The target was ribosome-binding factor A from the Patescibacteria group.

Target sequence: MSERQLKMSALISELAAEFLGSESNRLSLITVTRADISPDFARATIYISVFPDDKEEEALHFTRRKRAAFRDMLKKRLSVRRIPFVEFELDYGEKNRQRIDEISNDVQ

Starting nanobody (VHH) binder, numbered sequentially along the chain: EVQLVESGGGLVQAGGSLRLSCAASGFTVSTYFMDWYRQAPGKQRVVVASIFGGTFKFYSNSVKGRFTISRDNAKNTVYLQMNSLKPEDTAVYYCAALRVISLGDFEEYWGQGTQVTVSS

Predicted structure:
Amino acid sequence: MSERQLKMSALISELAAEFLGSESNRLSLITVTRADISPDFARATIYISVFPDDKEEEALHFTRRKRAAFRDMLKKRLSVRRIPFVEFELDYGEKNRQRIDEISNDVQ
Amino acid sequence: EVQLVESGGGLVQAGGSLRLSCAASGFTVSTYFMDWYRQAPGKQRVVVASIFGGTFKFYSNSVKGRFTISRDNAKNTVYLQMNSLKPEDTAVYYCAALRVISLGDFEEYWGQGTQVTVSS
């Protein structure tokens, strides 16, 4: 991932966390864990974790219904002509990738 | 007028520490990606650390675990704490501020740089 992709992903992740904090229901905790942006900046995937686990599908549907509202927020905050296509997904693997690096460093 | 002023550079022995400061004016540091770059003699300028928003931090592999970037929003200042310095860290260090202006395009401001020299 290029430096510019990394920074854009961080910005979108920050804005998504702000957005979901203002829009989320009180029955589950939805946390943005990361975002990926395509090399052409046309697509963004926002990864979320949900607590408790039995609320994951409900929370995922909630965030997907809010895609248009989130894109409107991006349009206002970024002042850009093109807004990336946005998708929300559950983050099944991000924690494991980060911990693999930490575990490897602990092995002497 | 946007200004970035680096300070805290100097001569230090290997294994030593320095703390660089970047005082910003004309904008709010919390709304920009704030970076430290370095340029060794005869080499390209490369990023060493970046900070943005509430949680984003980045470190190059060459400095990870030794350098720490931080931000003081009240002072509108960004810091680079450099520990366990090596002669390979000798460079001019630049503060930069980057803001997204379109997909893939950034507005960039640069400081004048501060020299760090690490002697063996």

All structures and effects on binding described here were predicted by computation, and none was measured in a laboratory.

## Variant 1: Thr31→Arg

Once Thr31→Arg was made in CDR1, the binder was predicted to grip the target about as tightly as the starting design did. Neither threonine nor the longer, positively charged arginine kept up a contact with the target, which probably explains why so large a chemical change mattered so little. The starting design remained the current lead.

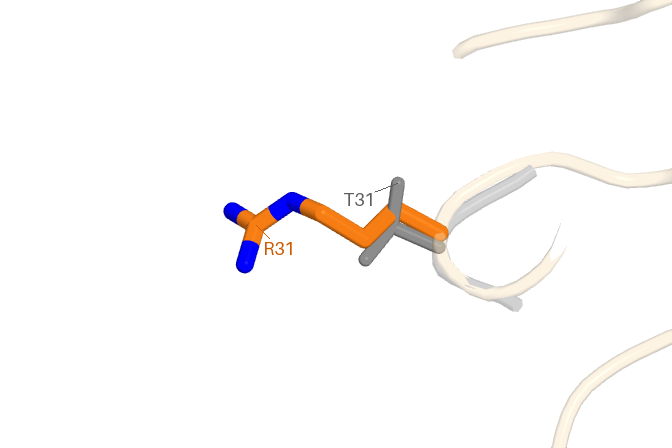
Thr31→Arg is shown with the old side chain in gray and the new in orange; target residues, otherwise blue, are too distant to be drawn. These views use one predicted model apiece and draw its polar contacts as dashes; the text goes by what most predictions agree on, which may be fewer bonds.

## Variant 2: Phe106→Tyr

Phe106→Tyr in CDR3 rendered the binder far less potent than the current lead in predicted binding. Phenylalanine had rested against the target's Arg4 and Lys7, whose charged tips sit on hydrocarbon stems that suit a nonpolar ring. Tyrosine adds only a hydroxyl, yet the variant could not be placed reliably on the target. Perhaps that group lacked room or a hydrogen-bond partner. Phe106 stayed.

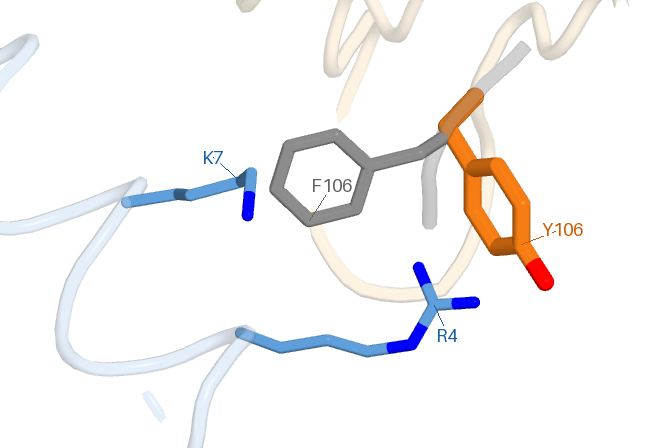
Phe106→Tyr is overlaid on the earlier pose, beside target Arg4 and Lys7.

## Variant 3: Gly53→Lys

With Gly53→Lys in CDR2, predicted binding suffered relative to the current lead. Glycine had only grazed the target's Glu14. Lysine could in principle pair with that acid, but no dependable binding arrangement emerged. The loop may have needed glycine's small size or backbone freedom, and the substitution was dropped.

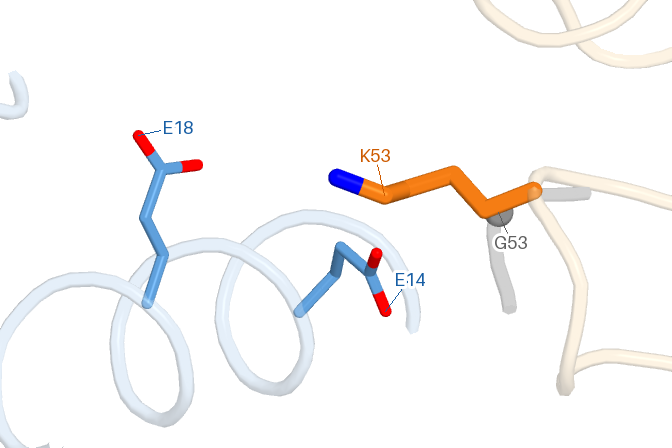
Gly53→Lys is overlaid on the earlier pose, with target Glu14 and Glu18.

## Variant 4: Gly53→Asp

Following Gly53→Asp, the target was predicted to be bound far worse than by the current lead. Again the binder's position was uncertain. Losses with both charges suggested that adding a side chain was itself costly, while repulsion from the target's Glu14 might explain why aspartate cost more than lysine. Gly53 was kept.

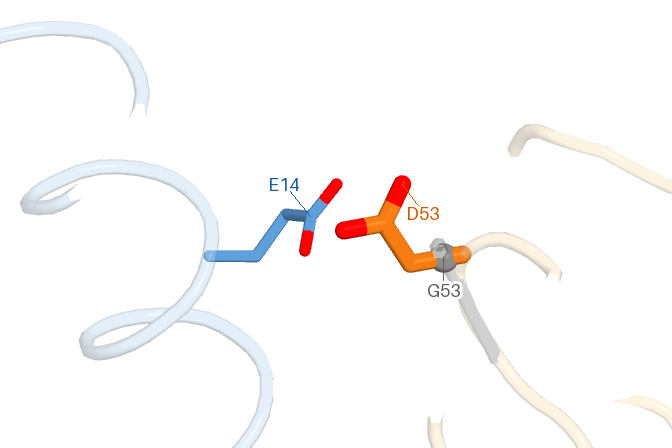
Gly53→Asp is superimposed on the earlier pose, near target Glu14.

## Variant 5: Glu108→Asp

The binder received Glu108→Asp in CDR3, and its computed affinity decreased relative to the current lead. Glutamate had formed a salt bridge with the target's Arg4, whereas the variant gave no trustworthy complex. Aspartate carries the same charge on a chain one carbon shorter, so reach probably mattered as well as charge. Glu108 stayed.

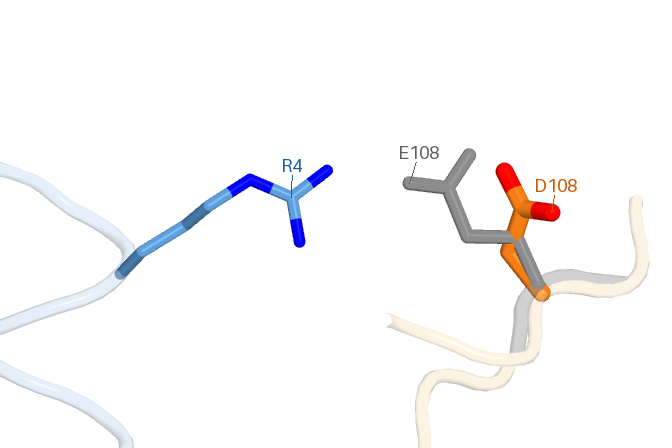
Glu108→Asp is overlaid on the earlier pose, beside target Arg4.

## Variant 6: Phe33→Ile

The predicted affinity conferred by Phe33→Ile in CDR1 trailed far behind that of the current lead. The ring had lain across Lys7, Ala10 and Leu11, which share one face of a target helix. With isoleucine, no convincing placement was found. Although also hydrophobic, a branched side chain may have been unable to cover that face as a flat ring did. Phe33 was retained.

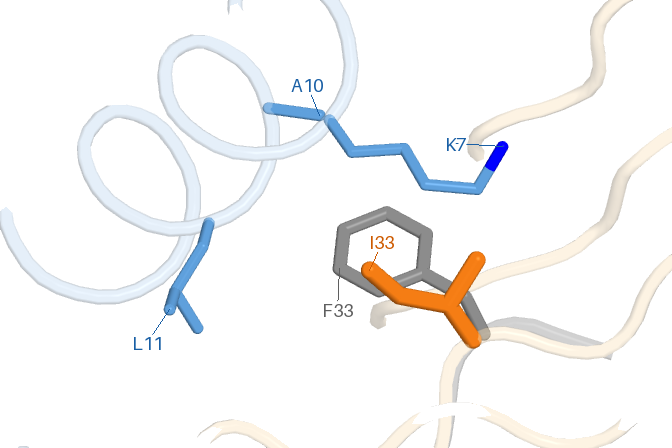
Phe33→Ile is superimposed on the earlier pose, with target Lys7, Ala10 and Leu11.

## Variant 7: Asp35→Leu

Once Asp35→Leu was made in CDR1, the binder was expected to grip the target far more loosely than the current lead did. Aspartate had formed a salt bridge with the target's Lys7 while sitting near the like-charged Glu3. Leucine removed both the attraction and the possible repulsion, and left the binding geometry uncertain. The salt bridge was apparently worth more than the repulsion cost, and Asp35 stayed.

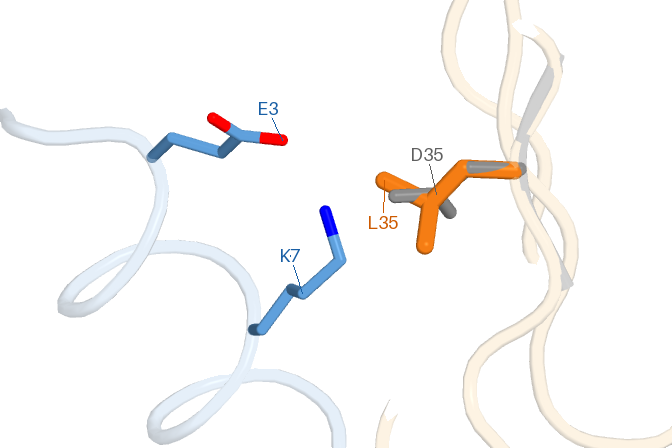
Asp35→Leu is overlaid on the earlier pose, near target Glu3 and Lys7.

## Variant 8: Phe52→Val

Phe52→Val in CDR2 was predicted to render the binder far less potent at binding than the current lead. Phenylalanine had pressed against the target's Leu11, a natural pairing of hydrophobic groups. The variant yielded no reliable complex, but valine was plausibly too short to help bury that leucine. Phe52 was kept.

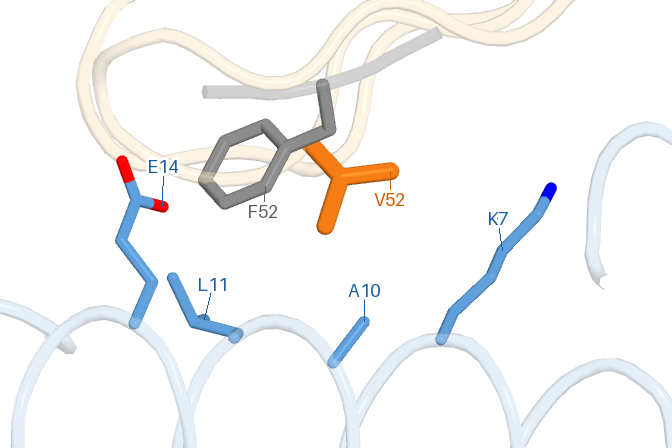
Phe52→Val is shown with target Lys7, Ala10, Leu11 and Glu14.

## Variant 9: Ser102→Asp

With Ser102→Asp in CDR3, predicted binding improved over the current lead. Serine had brushed the target's Met8 and Val80. Aspartate also made only light contact, now with Val80, Arg81 and Arg82 in a target loop, and the binder's Phe106 gained packing against target Met8.

A negative charge beside two arginines probably helped, since electrostatic attraction does not require tight packing. This variant became the current lead.

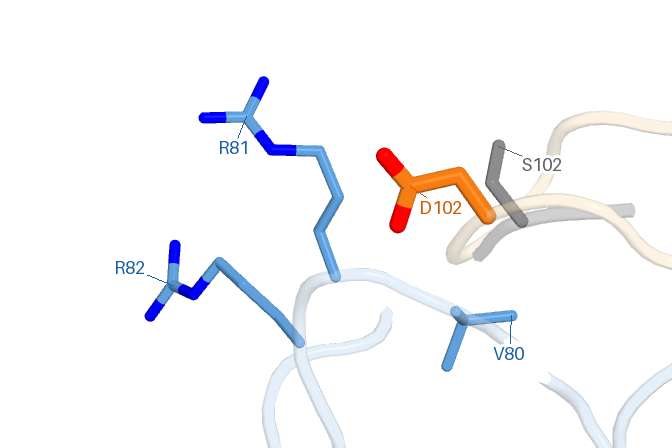
Ser102→Asp is shown with target Val80, Arg81 and Arg82.

## Variant 10: Gly104→Arg

Following Gly104→Arg in CDR3, the target was expected to be bound far worse than by the current lead. The glycine backbone had made a hydrogen bond to the target's Arg4, and the variant could not be positioned with confidence. Arginine may have crowded the loop, altered its backbone or been repelled by nearby target arginines. One substitution could not separate these possibilities. Gly104 stayed.

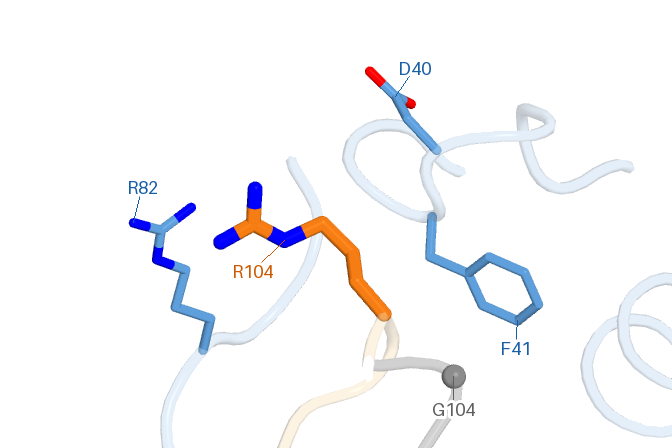
Gly104→Arg is shown with target Asp40, Phe41 and Arg82.

## Variant 11: Phe56→Tyr

The binder received Phe56→Tyr in CDR2, and its computed affinity roughly matched that of the current lead. Phenylalanine had touched the target's Leu6 and Ala10, while tyrosine kept only Ala10. The binder's Phe58 also lost contact with Leu6. These losses cost little, suggesting that Leu6 was a minor part of the site. The substitution was not carried forward.

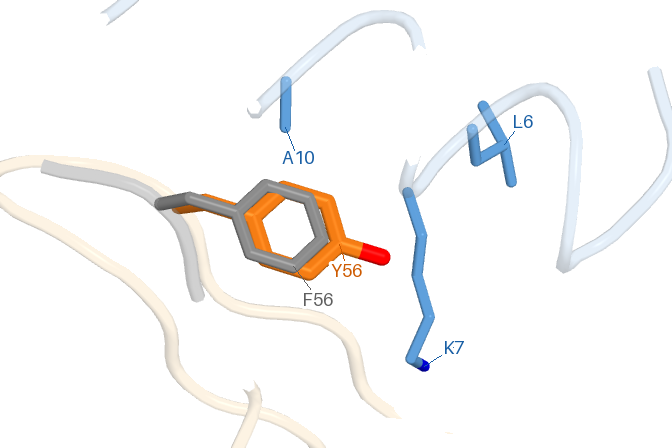
Phe56→Tyr is shown with target Leu6, Lys7 and Ala10.

## Variant 12: Val100→Pro

The predicted affinity conferred by Val100→Pro in CDR3 exceeded that of the current lead. Valine had sat against the target's Met8, Leu11 and Leu78; proline kept the first two and exchanged Leu78 for Val80. Two hydrogen bonds appeared next door, one joining the backbones of binder Ile101 and target Arg81, the other linking binder Asp102 to the backbone of target Arg82.

Proline offers a nonpolar surface while restricting the backbone, so it may have held CDR3 in a shape suited to the target loop. This variant, carrying Pro100 and Asp102, became the current lead.

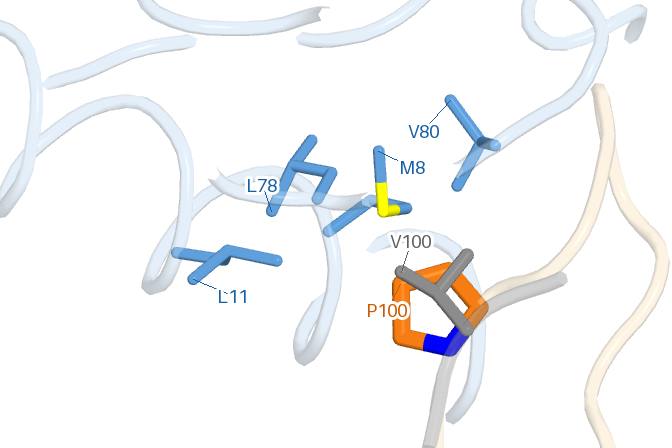
Val100→Pro is shown with target Met8, Leu11, Leu78 and Val80.

## Variant 13: Phe33→Tyr

Once Phe33→Tyr was made, the binder was predicted to grip the target far more loosely than the current lead did. Tyrosine preserved the ring's packing against the target's Lys7 and Leu11 and added hydrogen bonds to their backbone, while binder Phe106 lost contact with target Met8.

These contacts did not readily explain so large a drop. Burying a hydroxyl means stripping away its water, a cost the new hydrogen bonds may not have repaid. Phe33 stayed.

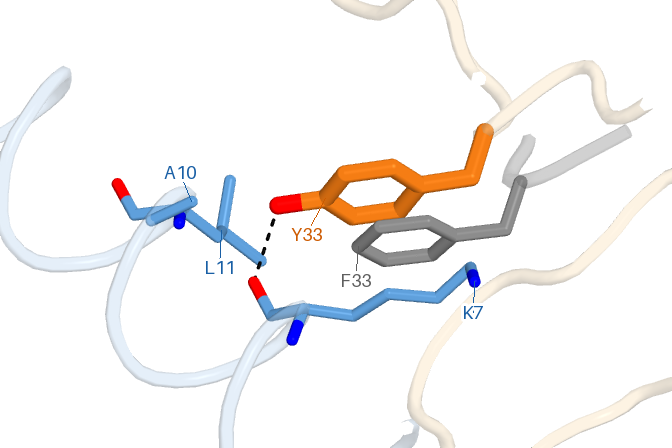
Phe33→Tyr is shown with target Lys7, Ala10 and Leu11.

## Variant 14: Phe56→Ile

Phe56→Ile rendered the binder more potent than the current lead in predicted binding. In that lead, phenylalanine had touched only the target's Ala10. Isoleucine lay against both Ala10 and Glu14, and the binder's Phe58 gained contact with Ala10 too.

With tyrosine having made little difference, this position apparently needed no ring, and a smaller, branched side chain may have let CDR2 settle better against the helix. Ile56 joined Pro100 and Asp102 in the current lead.

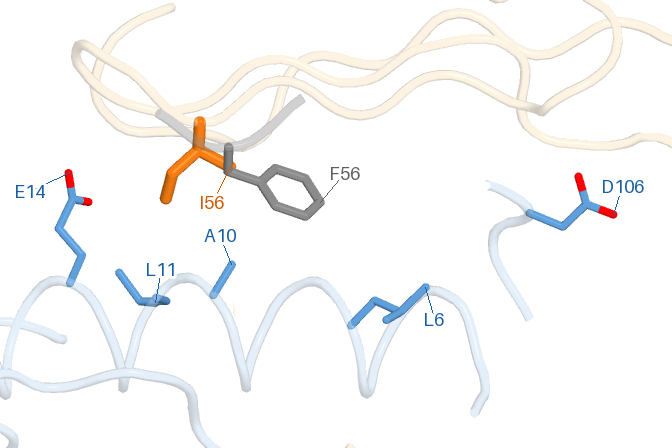
Phe56→Ile is shown with target Leu6, Ala10, Leu11, Glu14 and Asp106.

## Variant 15: Phe33→Glu

With Phe33→Glu, predicted binding suffered greatly relative to the current lead. The ring had covered the target's Lys7 and Leu11, and the variant had no well-defined position on the target. Glutamate might have paired with the lysine's charged tip, but was probably a poor partner for its hydrocarbon stem and for the leucine. The substitution was dropped.

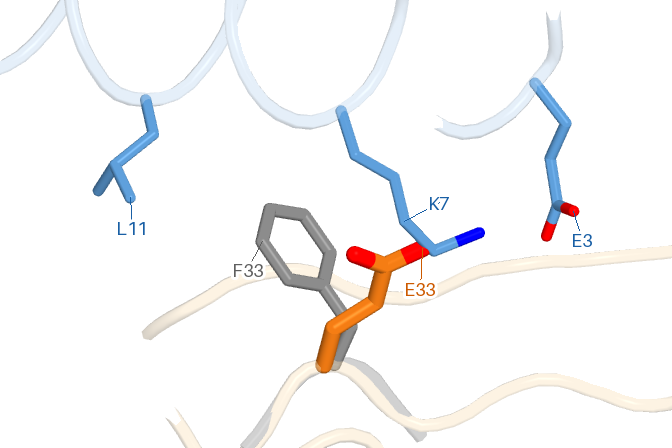
Phe33→Glu is overlaid on the earlier pose, with target Glu3, Lys7 and Leu11.

## Variant 16: Ile101→Leu

Following Ile101→Leu in CDR3, the target was predicted to be bound worse than by the current lead. The backbone hydrogen bond to target Arg81 survived, but binder Pro100 lost contact with target Val80, and binder Leu103 with target Pro84. Binder Asp35 also no longer sat close to target Glu3, though any relief from repulsion seemed insufficient.

Isoleucine branches nearer the backbone than leucine does, and may have steadied the loop so that its neighbors packed well. Ile101 was kept.

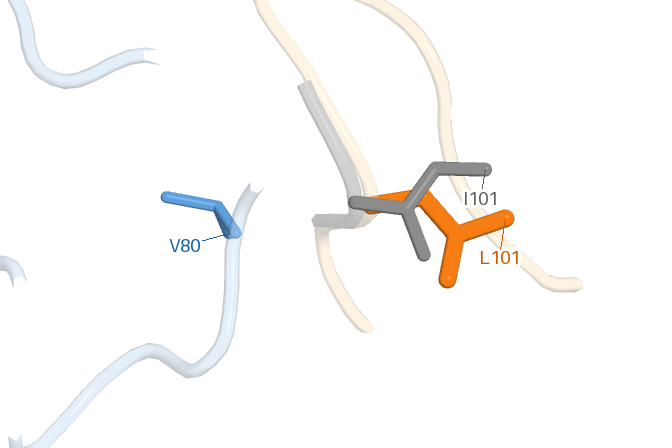
Ile101→Leu is shown beside target Val80.

## Variant 17: Phe33→Val

The binder received Phe33→Val, and its computed affinity fell far below that of the current lead. Without the ring that had spanned the target's Lys7 and Leu11, no credible complex emerged. Together with the isoleucine, tyrosine and glutamate variants, this suggested that the position needed a side chain at once large, flat and nonpolar. Phe33 stayed.

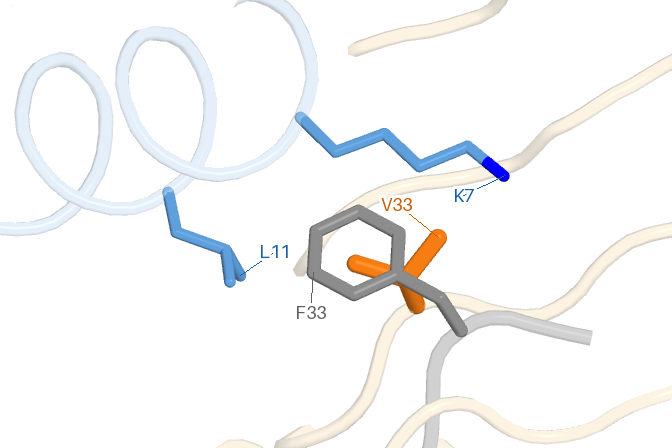
Phe33→Val is superimposed on the earlier pose, beside target Lys7 and Leu11.

## Variant 18: Leu103→Ala

The predicted affinity conferred by Leu103→Ala in CDR3 trailed that of the current lead by a wide margin. Leucine had nestled among the target's Phe41, Ala42, Arg82 and Pro84, whereas alanine reached only Phe41. The backbone hydrogen bond between binder Ile101 and target Arg81 also disappeared. Leucine probably served as a hydrophobic anchor between two target loops, holding the adjacent stretch of CDR3 in place. It was retained.

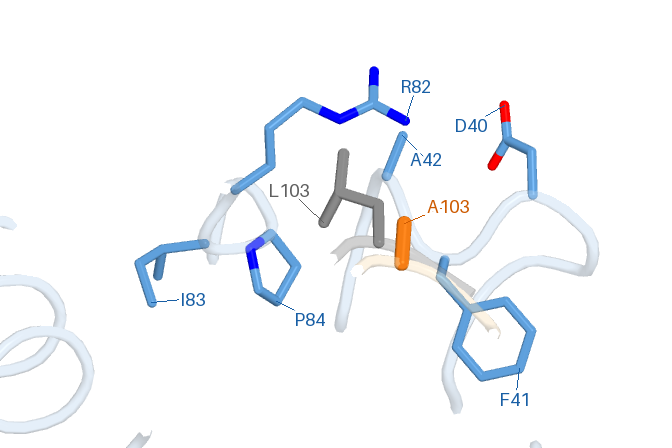
Leu103→Ala is shown with target Asp40, Phe41, Ala42, Arg82, Ile83 and Pro84.

## The final design

The best design overall combined Phe56→Ile, Val100→Pro and Ser102→Asp. It was predicted to bind far better than the starting design, with moderate confidence in the modelled interface. In this complex, binder Asp102 formed salt bridges with target Arg81 and Arg82, which it had only brushed when first introduced.

Final binder sequence: EVQLVESGGGLVQAGGSLRLSCAASGFTVSTYFMDWYRQAPGKQRVVVASIFGGTIKFYSNSVKGRFTISRDNAKNTVYLQMNSLKPEDTAVYYCAALRPIDLGDFEEYWGQGTQVTVSS

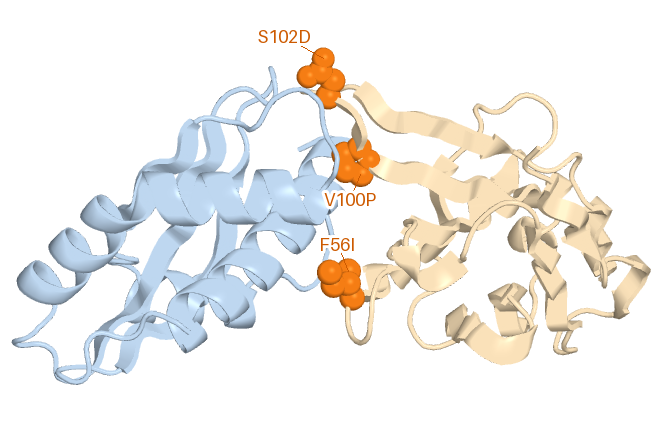
The whole final complex is shown with the target in pale blue, the binder in pale orange and the side chains that differ from the start as orange spheres.

## What the predictions favored

Along the target helix, the predictions favored nonpolar side chains of particular shapes: binder Phe33 against target Lys7 and Leu11, Phe52 against Leu11, and Phe106 against Arg4. Binder position 56 was more tolerant, with isoleucine the best of those tried. Acids complemented the helix's basic residues, binder Asp35 pairing with target Lys7 and the longer Glu108 reaching target Arg4.

At the target loops, they favored a CDR3 with rigid Pro100, branched Ile101 bonded through its backbone to target Arg81, acidic Asp102 facing target Arg81 and Arg82, and hydrophobic Leu103 lodged between target Phe41 and Pro84.

The binder changes they disfavored were any tested replacement of Phe33, a hydroxyl on Phe106, smaller side chains at 52, 103 or 108, leucine at 35 or 101, and charged residues in place of Gly53 or Gly104. Even conservative substitutions could lower predicted binding, so shape and reach appeared to matter as much as chemical class.